# Swapping side chains on a minibinder for an ArsR-type protein

The target is an HTH arsR-type domain-containing protein from Levilactobacillus, possibly one domain of a longer chain.

Target sequence: MTTRQQAATAFEAAAPLFTVLADPYRQQILLDLGTTAEGRNVNEITEKLALSRPAVSHHLLLLKQAGLVAVTKHGTQNIYTLTLKASIHQIRALMDLLEASCERGNH

The 71-residue minibinder starts as: SELFKAFQKFGPKLYKKEPLSKEERKEILEDKEFKELFKNNKLFRNFVEVLLKFFQPGGEEFYEEILKYYQ

In silico complex, binder last:
């Protein structure tokens, strides 16, 4: 597979990630979770947002499905933590491939 | 894809480690290809928003500038 083919494949694979990240409420959730290593439950996240609890739960599901947050059950509550590092690495790798694929050295 | 080529053209400009200069911002804003893509392609808008807000120093302010410029 050529560098151009690899970049095109990575670009297509990253599209859902860009869509999930491009939402102001999901961005606020990620910023808030970034301030705590131990994470937060849904009620704690909801207190910091102007959203209903069901709306927050929906956003958290989308973030979880995109690999941006992880959830751990702690007693009767789900604790959400930030797992942004892998997604940041994915986007950086995509950008490196994009740069490489536009150079004549894409053999 | 044509969208992939656009990412190749504009991605490095939006992914800079350092803040974009006033001249660099003007060049992007005045680029007719950039305007058409930003106006007409949601995935391209998402790409621009994420790169600026998550990866570009001062990028949130520039993203708001783009929204106002094309208003």
């Amino acid at each position: 597979m050529t560098t151009r083919q690899q970049a095109a494949t990575a670009f297509e694979a990253a599209a859902p990630l860009f869509t999930v990240l491009a939402d102001p409420y999901r961005q606020q959730i990620l910023l808030d979770l970034g301030t705590t290593a131990e994470g937060r439950n849904v009620n704690e996240i909801t207190e910091k947002l102007a959203l209903s609890r069901p709306a927050v739960s929906h956003h958290l599901l989308l973030l979880k499905q995109a690999g941006l947050v992880a959830v751990t059950k702690h007693g009767t509550q789900n604790i959400y933590t930030l797992t942004l590092k892998a997604s940041i690495h994915q986007i950086r790798a995509l950008m490196d491939l994009l740069e490489a694929s536009c150079e004549r050295g894409n053999h | 894809s044509e969208l992939f080529k656009a990412f190749q053209k504009f991605g490095p400009k939006l992914y800079k480690k350092e803040p974009l200069s006033k001249e660099e911002r003007k060049e992007i804003l005045e680029d007719k290809e950039f305007k058409e893509l930003f106006k007409n392609n949601k995935l391209f808008r998402n790409f621009v928003e994420v790169l600026l807000k998550f990866f570009q120093p001062g990028g949130e302010e520039f993203y708001e500038e783009i929204l106002k410029y094309y208003q």

The site is mostly helical. It offers a hydrophobic surface, including target Phe11, Phe18, Leu21, Ile88, Ile91, Met95 and Leu98, alongside polar residues such as Thr19, Gln27 and Ser101. The binder meets it mainly with helices 1 and 4.

Every structure and binding verdict here comes from a computed prediction of the interface, not a measurement. Each trial modifies the incumbent, the best design so far, and is compared with it.

## Trial 1: Q8I

Following Q8I, the complex is predicted to be less stable. In helix 1, binder Gln8 hydrogen-bonds to target Ser101, whereas isoleucine packs against target Leu98. Binder Tyr15 also loses its hydrogen bond to target Arg92, and nearby packing shifts. The new hydrophobic contact apparently cannot repay these losses, and the starting design stays.

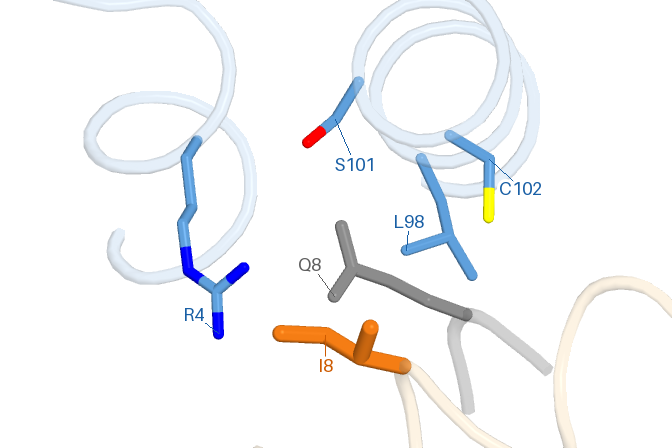
Q8I beside target Leu98 and Ser101, with the old side chain gray, the new one orange and target residues blue. Each close-up shows one of several predicted models, with close polar atoms joined by dashes; the text follows the consensus of the predictions, so the two can differ.

## Trial 2: F55L

This trial tries F55L, and modelled binding drops. Leucine at this helix 4 position reaches the same target residues as phenylalanine, Ile88, Ile91 and Arg92, but may cover them less fully. Binder Phe54 picks up contacts, while binder Asn46 loses its hydrogen bond to target Thr19. Phe55 is kept.

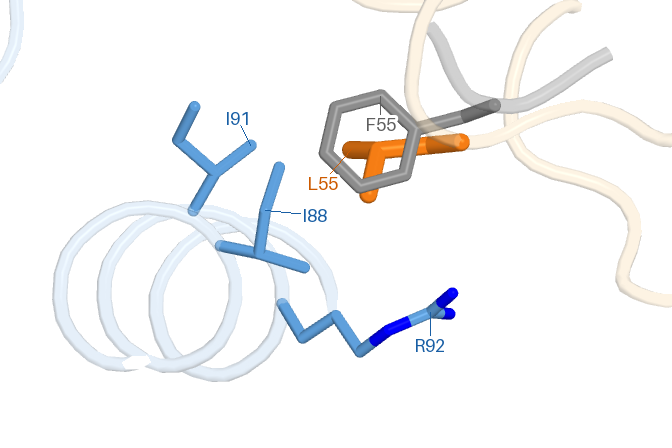
F55L with target Ile88, Ile91 and Arg92.

## Trial 3: F54I

With F54I, predicted binding comes out far weaker than the incumbent's. Both side chains pack from helix 4 against target Leu21 and Gln27, but the binder's hydrogen bonds to target Arg92 and Thr19 disappear. A short, branched side chain may seat the helix less well than a flat ring. The swap is dropped.

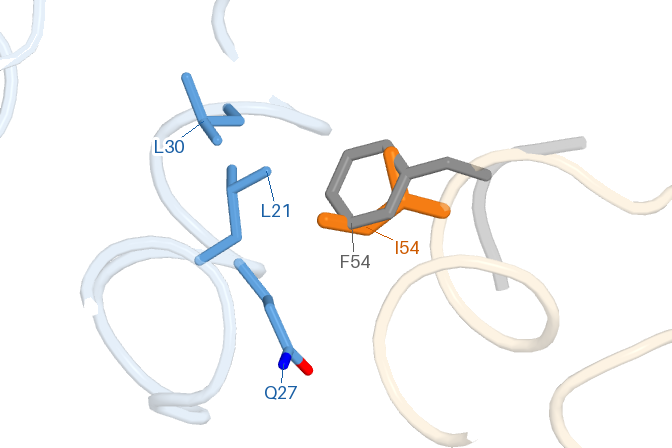
F54I with target Leu21, Gln27 and Leu30.

## Trial 4: F54Y

The computed verdict on F54Y is reduced binding. Tyrosine keeps the ring's packing and adds a hydrogen bond to the backbone of target Leu21, so the contacts do not explain the decline. Possibly the hydroxyl pays more to shed water than its bond returns. Phe54 remains.

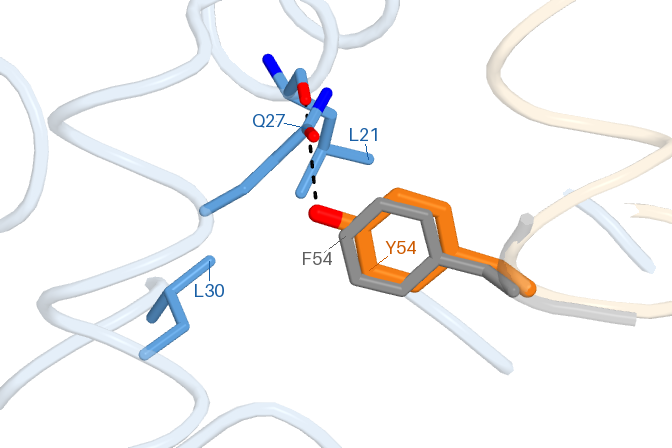
F54Y with target Leu21, Gln27 and Leu30.

## Trial 5: K5S and N46D

Together, K5S and N46D are predicted to favor binding. In helix 4, aspartate keeps asparagine's hydrogen bond to target Thr19 and packs on target Thr19 and Ala22 instead of Phe18 and Ala22. In helix 1, Lys5 has no steady contact, while serine grazes target Arg4, which binder Phe4 now also meets.

A carboxylate may be a better acceptor for the threonine hydroxyl, but neither swap is tested alone. Both carry forward in the new incumbent.

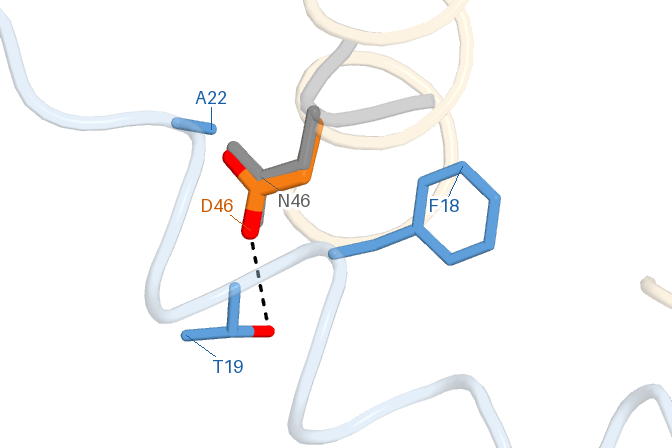
N46D with target Phe18, Thr19 and Ala22.

## Trial 6: K42E and F47L

Following K42E and F47L, both in helix 4, the modelled complex is much less stable. Binder Phe47 spans target Phe11, Ala15 and Phe18, and leucine reaches only the two rings. Glutamate also loses Lys42's faint touch on target Thr19. Thinner packing is a plausible cause, though the charge reversal could contribute. Neither swap is kept.

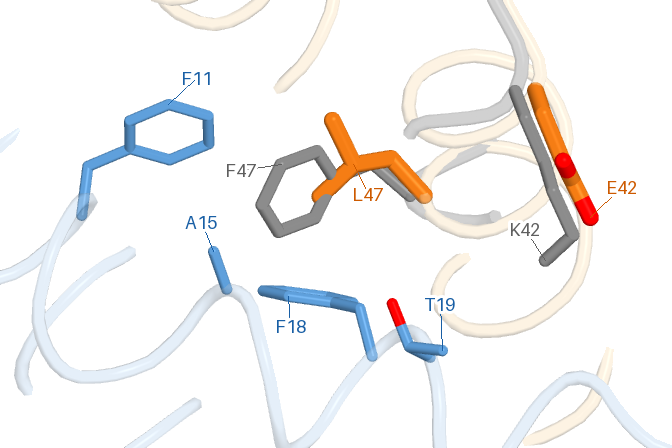
F47L and K42E with target Phe11, Ala15, Phe18 and Thr19.

## Trial 7: Q8V and E49K

When Q8V and E49K are tried, predicted binding falls sharply. Binder Val8 cannot hydrogen-bond to target Ser101 and only brushes its surroundings. In helix 4, Lys49 trades glutamate's bond to target Gln27 for one to the backbone of target Ala22, and binder Phe54 slips off target Leu21. Either lost hydrogen bond could matter. The incumbent stands.

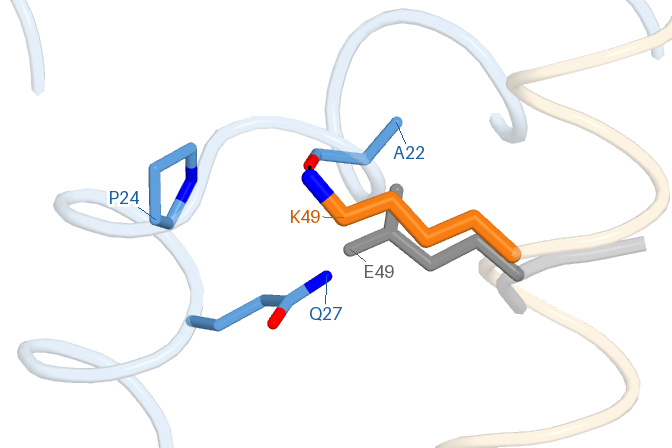
E49K with target Ala22, Pro24 and Gln27.

## Trial 8: K53Q

With K53Q, computed binding is far weaker than the incumbent's. Binder Lys53, in helix 4, hydrogen-bonds to target Gln27, which glutamine hardly reaches. No other contact changes, suggesting that lysine's length and charged tip matter here. Lys53 stays.

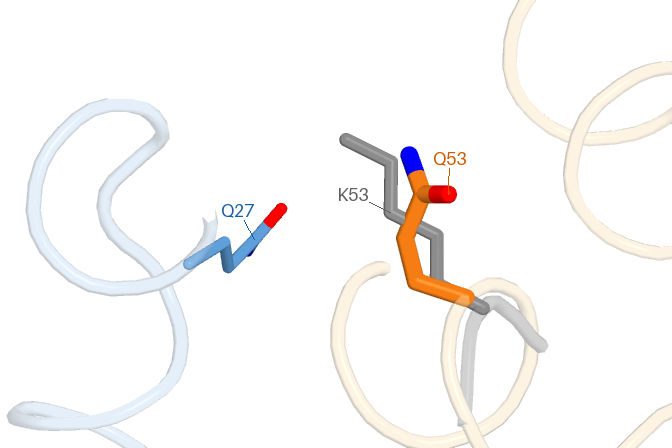
K53Q with target Gln27.

## Trial 9: V50E

The verdict on V50E is greatly reduced predicted binding. Binder Val50 sits in the middle of helix 4's contact face, against target Phe18, Leu21 and Ala22. The variant has no reliable placement on the target, probably because burying a charge among nonpolar groups is costly. It is set aside.

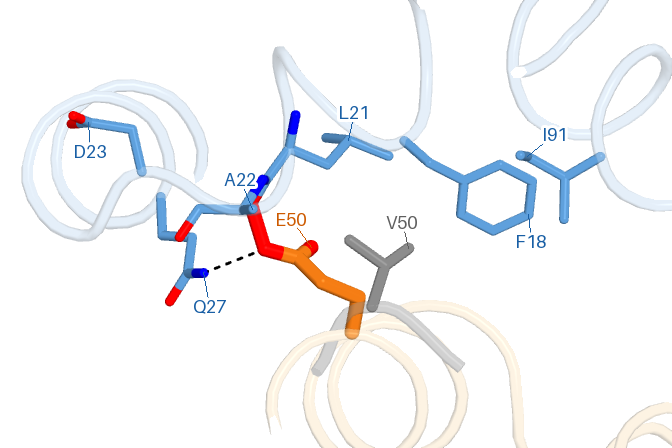
V50E with target residues including Phe18, Leu21 and Ala22.

## Trial 10: F4I and E60D

F4I with E60D strongly disfavors binding in the model. From helix 1, binder Phe4 covers target Arg4, Ala7, Ala8, Phe11 and Leu98, and isoleucine retains only Ala8 and Phe11. Binder Leu3 also leaves target Phe11, although binder Phe47 gains target Met95 and Leu98.

Position 60, in helix 5, makes no steady contact either way, so the lost ring is the likelier cause, without being isolated. Both swaps are discarded.

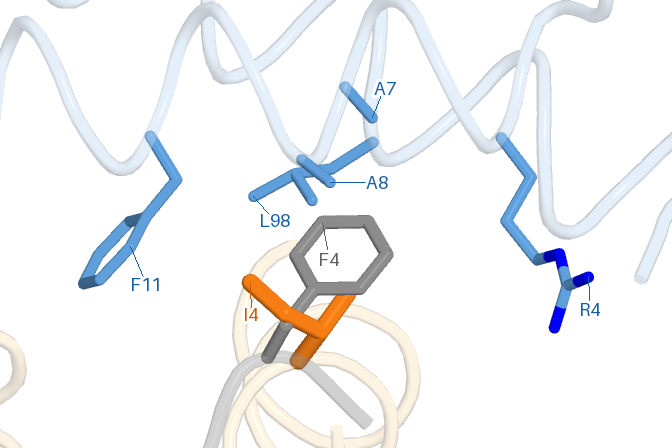
F4I with target Arg4, Ala7, Ala8, Phe11 and Leu98.

## Trial 11: Y15L and L51M

Following Y15L and L51M, the predicted complex is far less stable. Binder Tyr15, in a loop, rests on target Met95, while binder Leu51, in helix 4, meets target Met95 and Phe18. The variant cannot be placed with confidence. Both replacements are hydrophobic, which hints that shape matters around Met95, but their effects cannot be separated. The incumbent is unchanged.

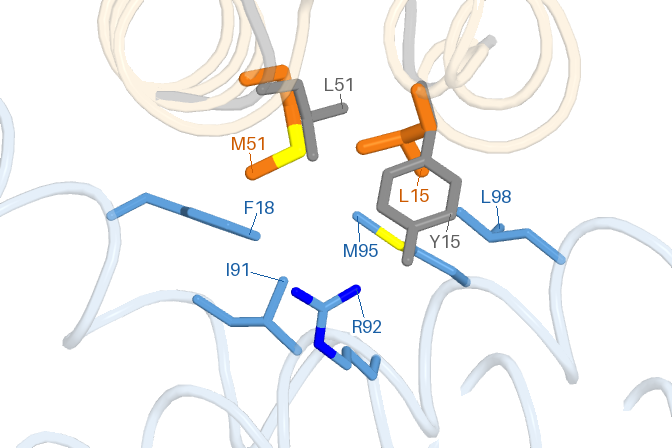
L51M and Y15L with target residues including Phe18, Arg92 and Met95.

## Trial 12: D46E

This trial tries D46E, and modelled binding drops steeply. Glutamate keeps aspartate's charge, its hydrogen bond to target Thr19 and its packing on target Thr19 and Ala22. Only binder Phe55's contact with target Arg92 goes, which hardly explains so large a fall. The extra methylene may be awkward to accommodate. Asp46 is retained.

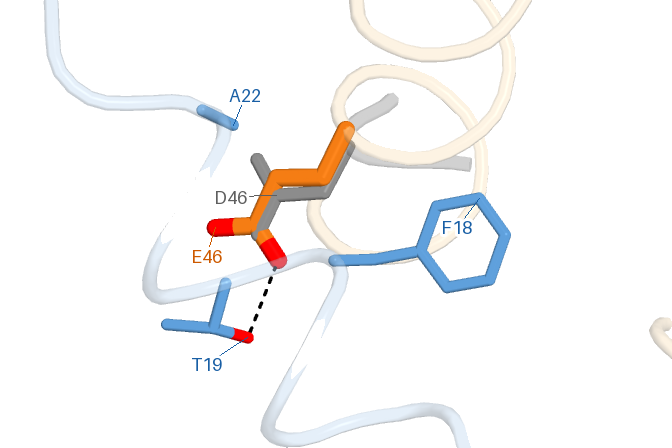
D46E with target Phe18, Thr19 and Ala22.

## Trial 13: Y15W and F55Y

With Y15W and F55Y, predicted binding comes out far below the incumbent's. Binder Tyr15 lies against target Met95, and binder Phe55 against target Ile88, Ile91 and Arg92. The variant's position on the target is uncertain. Tryptophan's bulk or a hydroxyl near the isoleucines could be responsible. Neither carries forward.

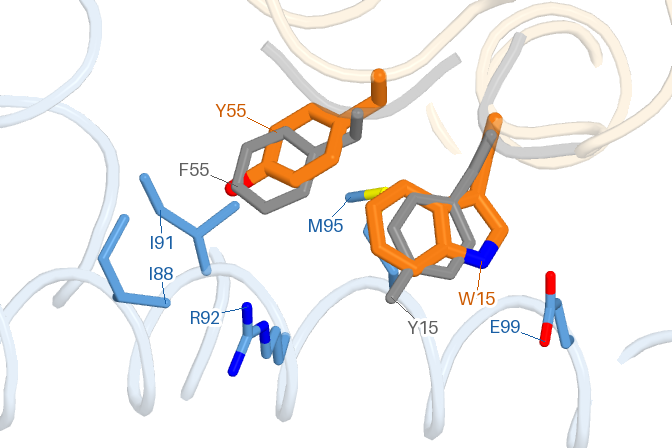
Y15W and F55Y with target residues including Ile88, Ile91, Arg92 and Met95.

## Trial 14: F7A

The computed verdict on F7A is improved binding. In helix 1, alanine still touches target Phe11 and Leu98, as phenylalanine does. Binder Phe47 gains target Met95 and Leu98, while binder Leu51 leaves target Phe18.

Removing one ring may let another settle in. However, Phe47 gains the same contacts in trial 10, so that shift alone guarantees nothing. Ala7 joins Ser5 and Asp46 in the new incumbent.

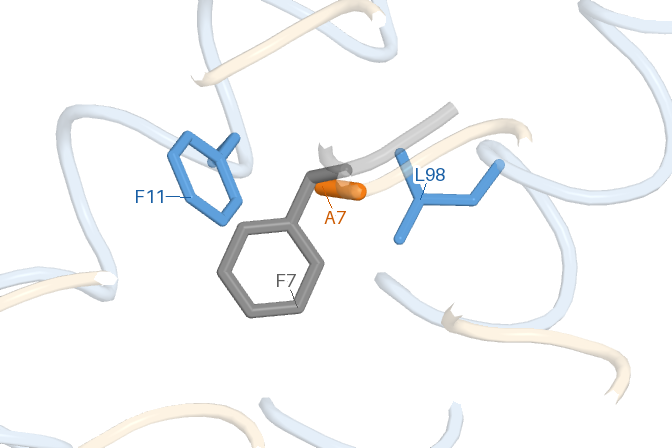
F7A with target Phe11 and Leu98.

## Trial 15: F47I and F54A

F47I and F54A together are predicted to disfavor binding heavily. Binder Phe47 now spans target Phe11, Phe18, Met95 and Leu98, and binder Phe54 covers target Leu21 and Gln27. Without these rings, no dependable binding arrangement emerges. Lost packing at either position could account for this, and both phenylalanines stay.

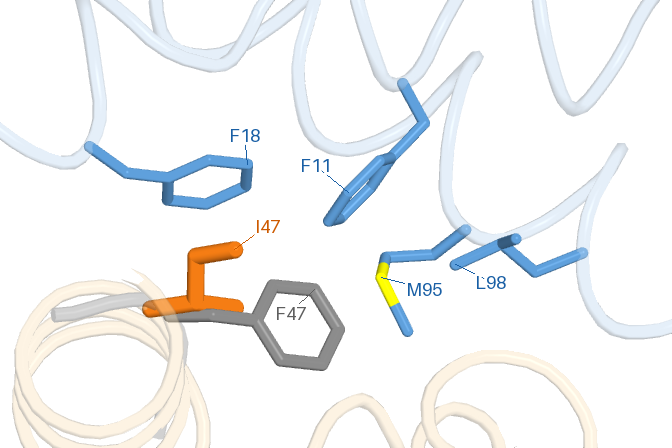
F47I, laid onto the earlier design's pose, with target Phe11, Phe18, Met95 and Leu98.

## Trial 16: Q8H and D46P

Following Q8H and D46P, the modelled complex is much less stable. Binder Gln8 now hydrogen-bonds to target Arg4 and Ser101; histidine keeps only the Ser101 bond and packs on target Cys102. Binder Pro46 loses the bond to target Thr19 and may distort helix 4, while binder Phe47 leaves target Leu98. Either swap could contribute, and both are dropped.

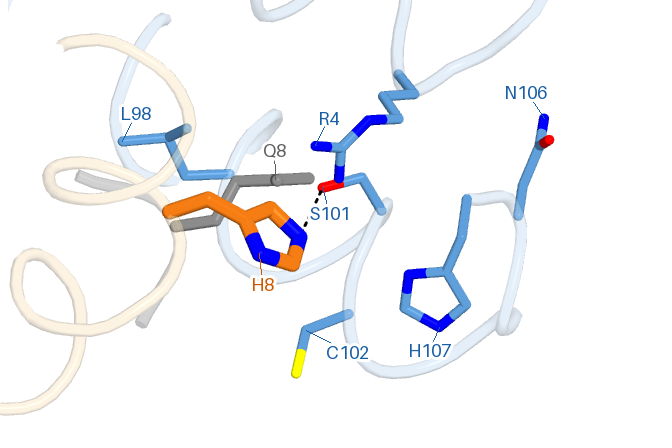
Q8H with target residues including Arg4, Ser101 and Cys102.

## Trial 17: D46E and L51D

When D46E and L51D are tried, predicted binding falls a long way. Binder Asp46 lies against target Phe18, Thr19 and Ala22, and binder Leu51 against target Met95. The variant finds no trustworthy pose. D46E already fares badly alone in trial 12, and a charge facing methionine probably adds to the cost. The incumbent holds.

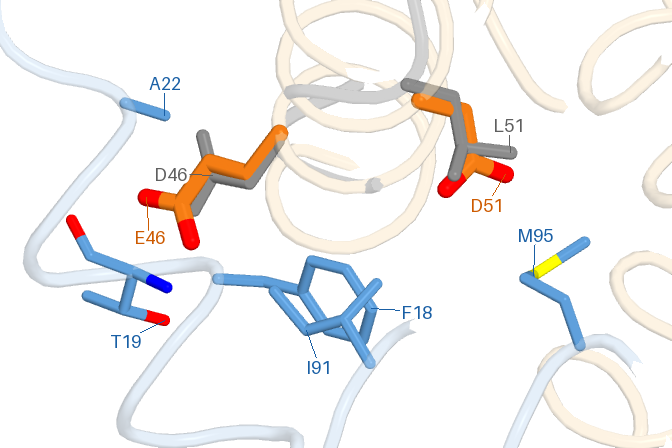
D46E and L51D, laid onto the earlier design's pose, with target residues including Thr19, Ala22 and Met95.

## The final design

The best design comes from trial 14 and carries K5S, F7A and N46D. It is predicted to bind far better than the start, with a confidently modelled interface.

Final sequence: SELFSAAQKFGPKLYKKEPLSKEERKEILEDKEFKELFKNNKLFRDFVEVLLKFFQPGGEEFYEEILKYYQ

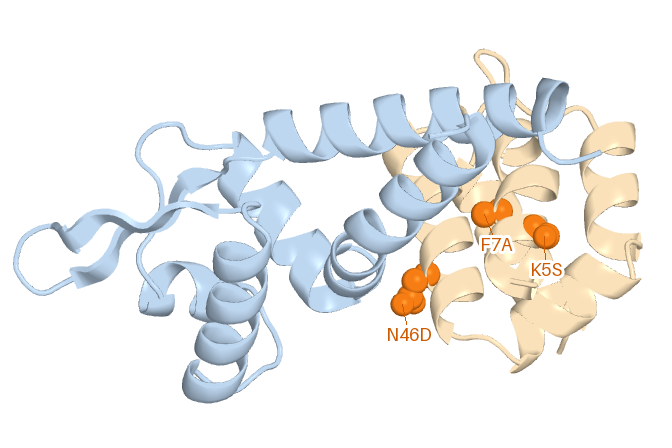
The final complex, with the target pale blue, the binder pale orange and side chains that differ from the start as orange spheres.

## What this target wants

The predictions favor a closely fitted hydrophobic face on the binder: Phe54 against target Leu21, Phe55 against target Ile88 and Ile91, and nonpolar Val50 against target Phe18, Leu21 and Ala22. Binder Phe4 and Phe47 around target Phe11 and Leu98, and Tyr15 and Leu51 on target Met95, also look worth keeping, though that evidence comes from paired swaps. At binder position 7, small alanine is preferred to a ring.

The favored polar contacts join binder Gln8 to target Ser101 and Arg4, binder Asp46 to target Thr19, and binder Lys53 and, less certainly, Glu49 to target Gln27. Reach appears to matter, since longer glutamate at 46 and shorter glutamine at 53 both fare poorly.

The predictions argue against charges in the hydrophobic face, aliphatic replacements for the rings at binder positions 4, 47, 54 and 55, and a hydroxyl on Phe54, even though it makes a new hydrogen bond.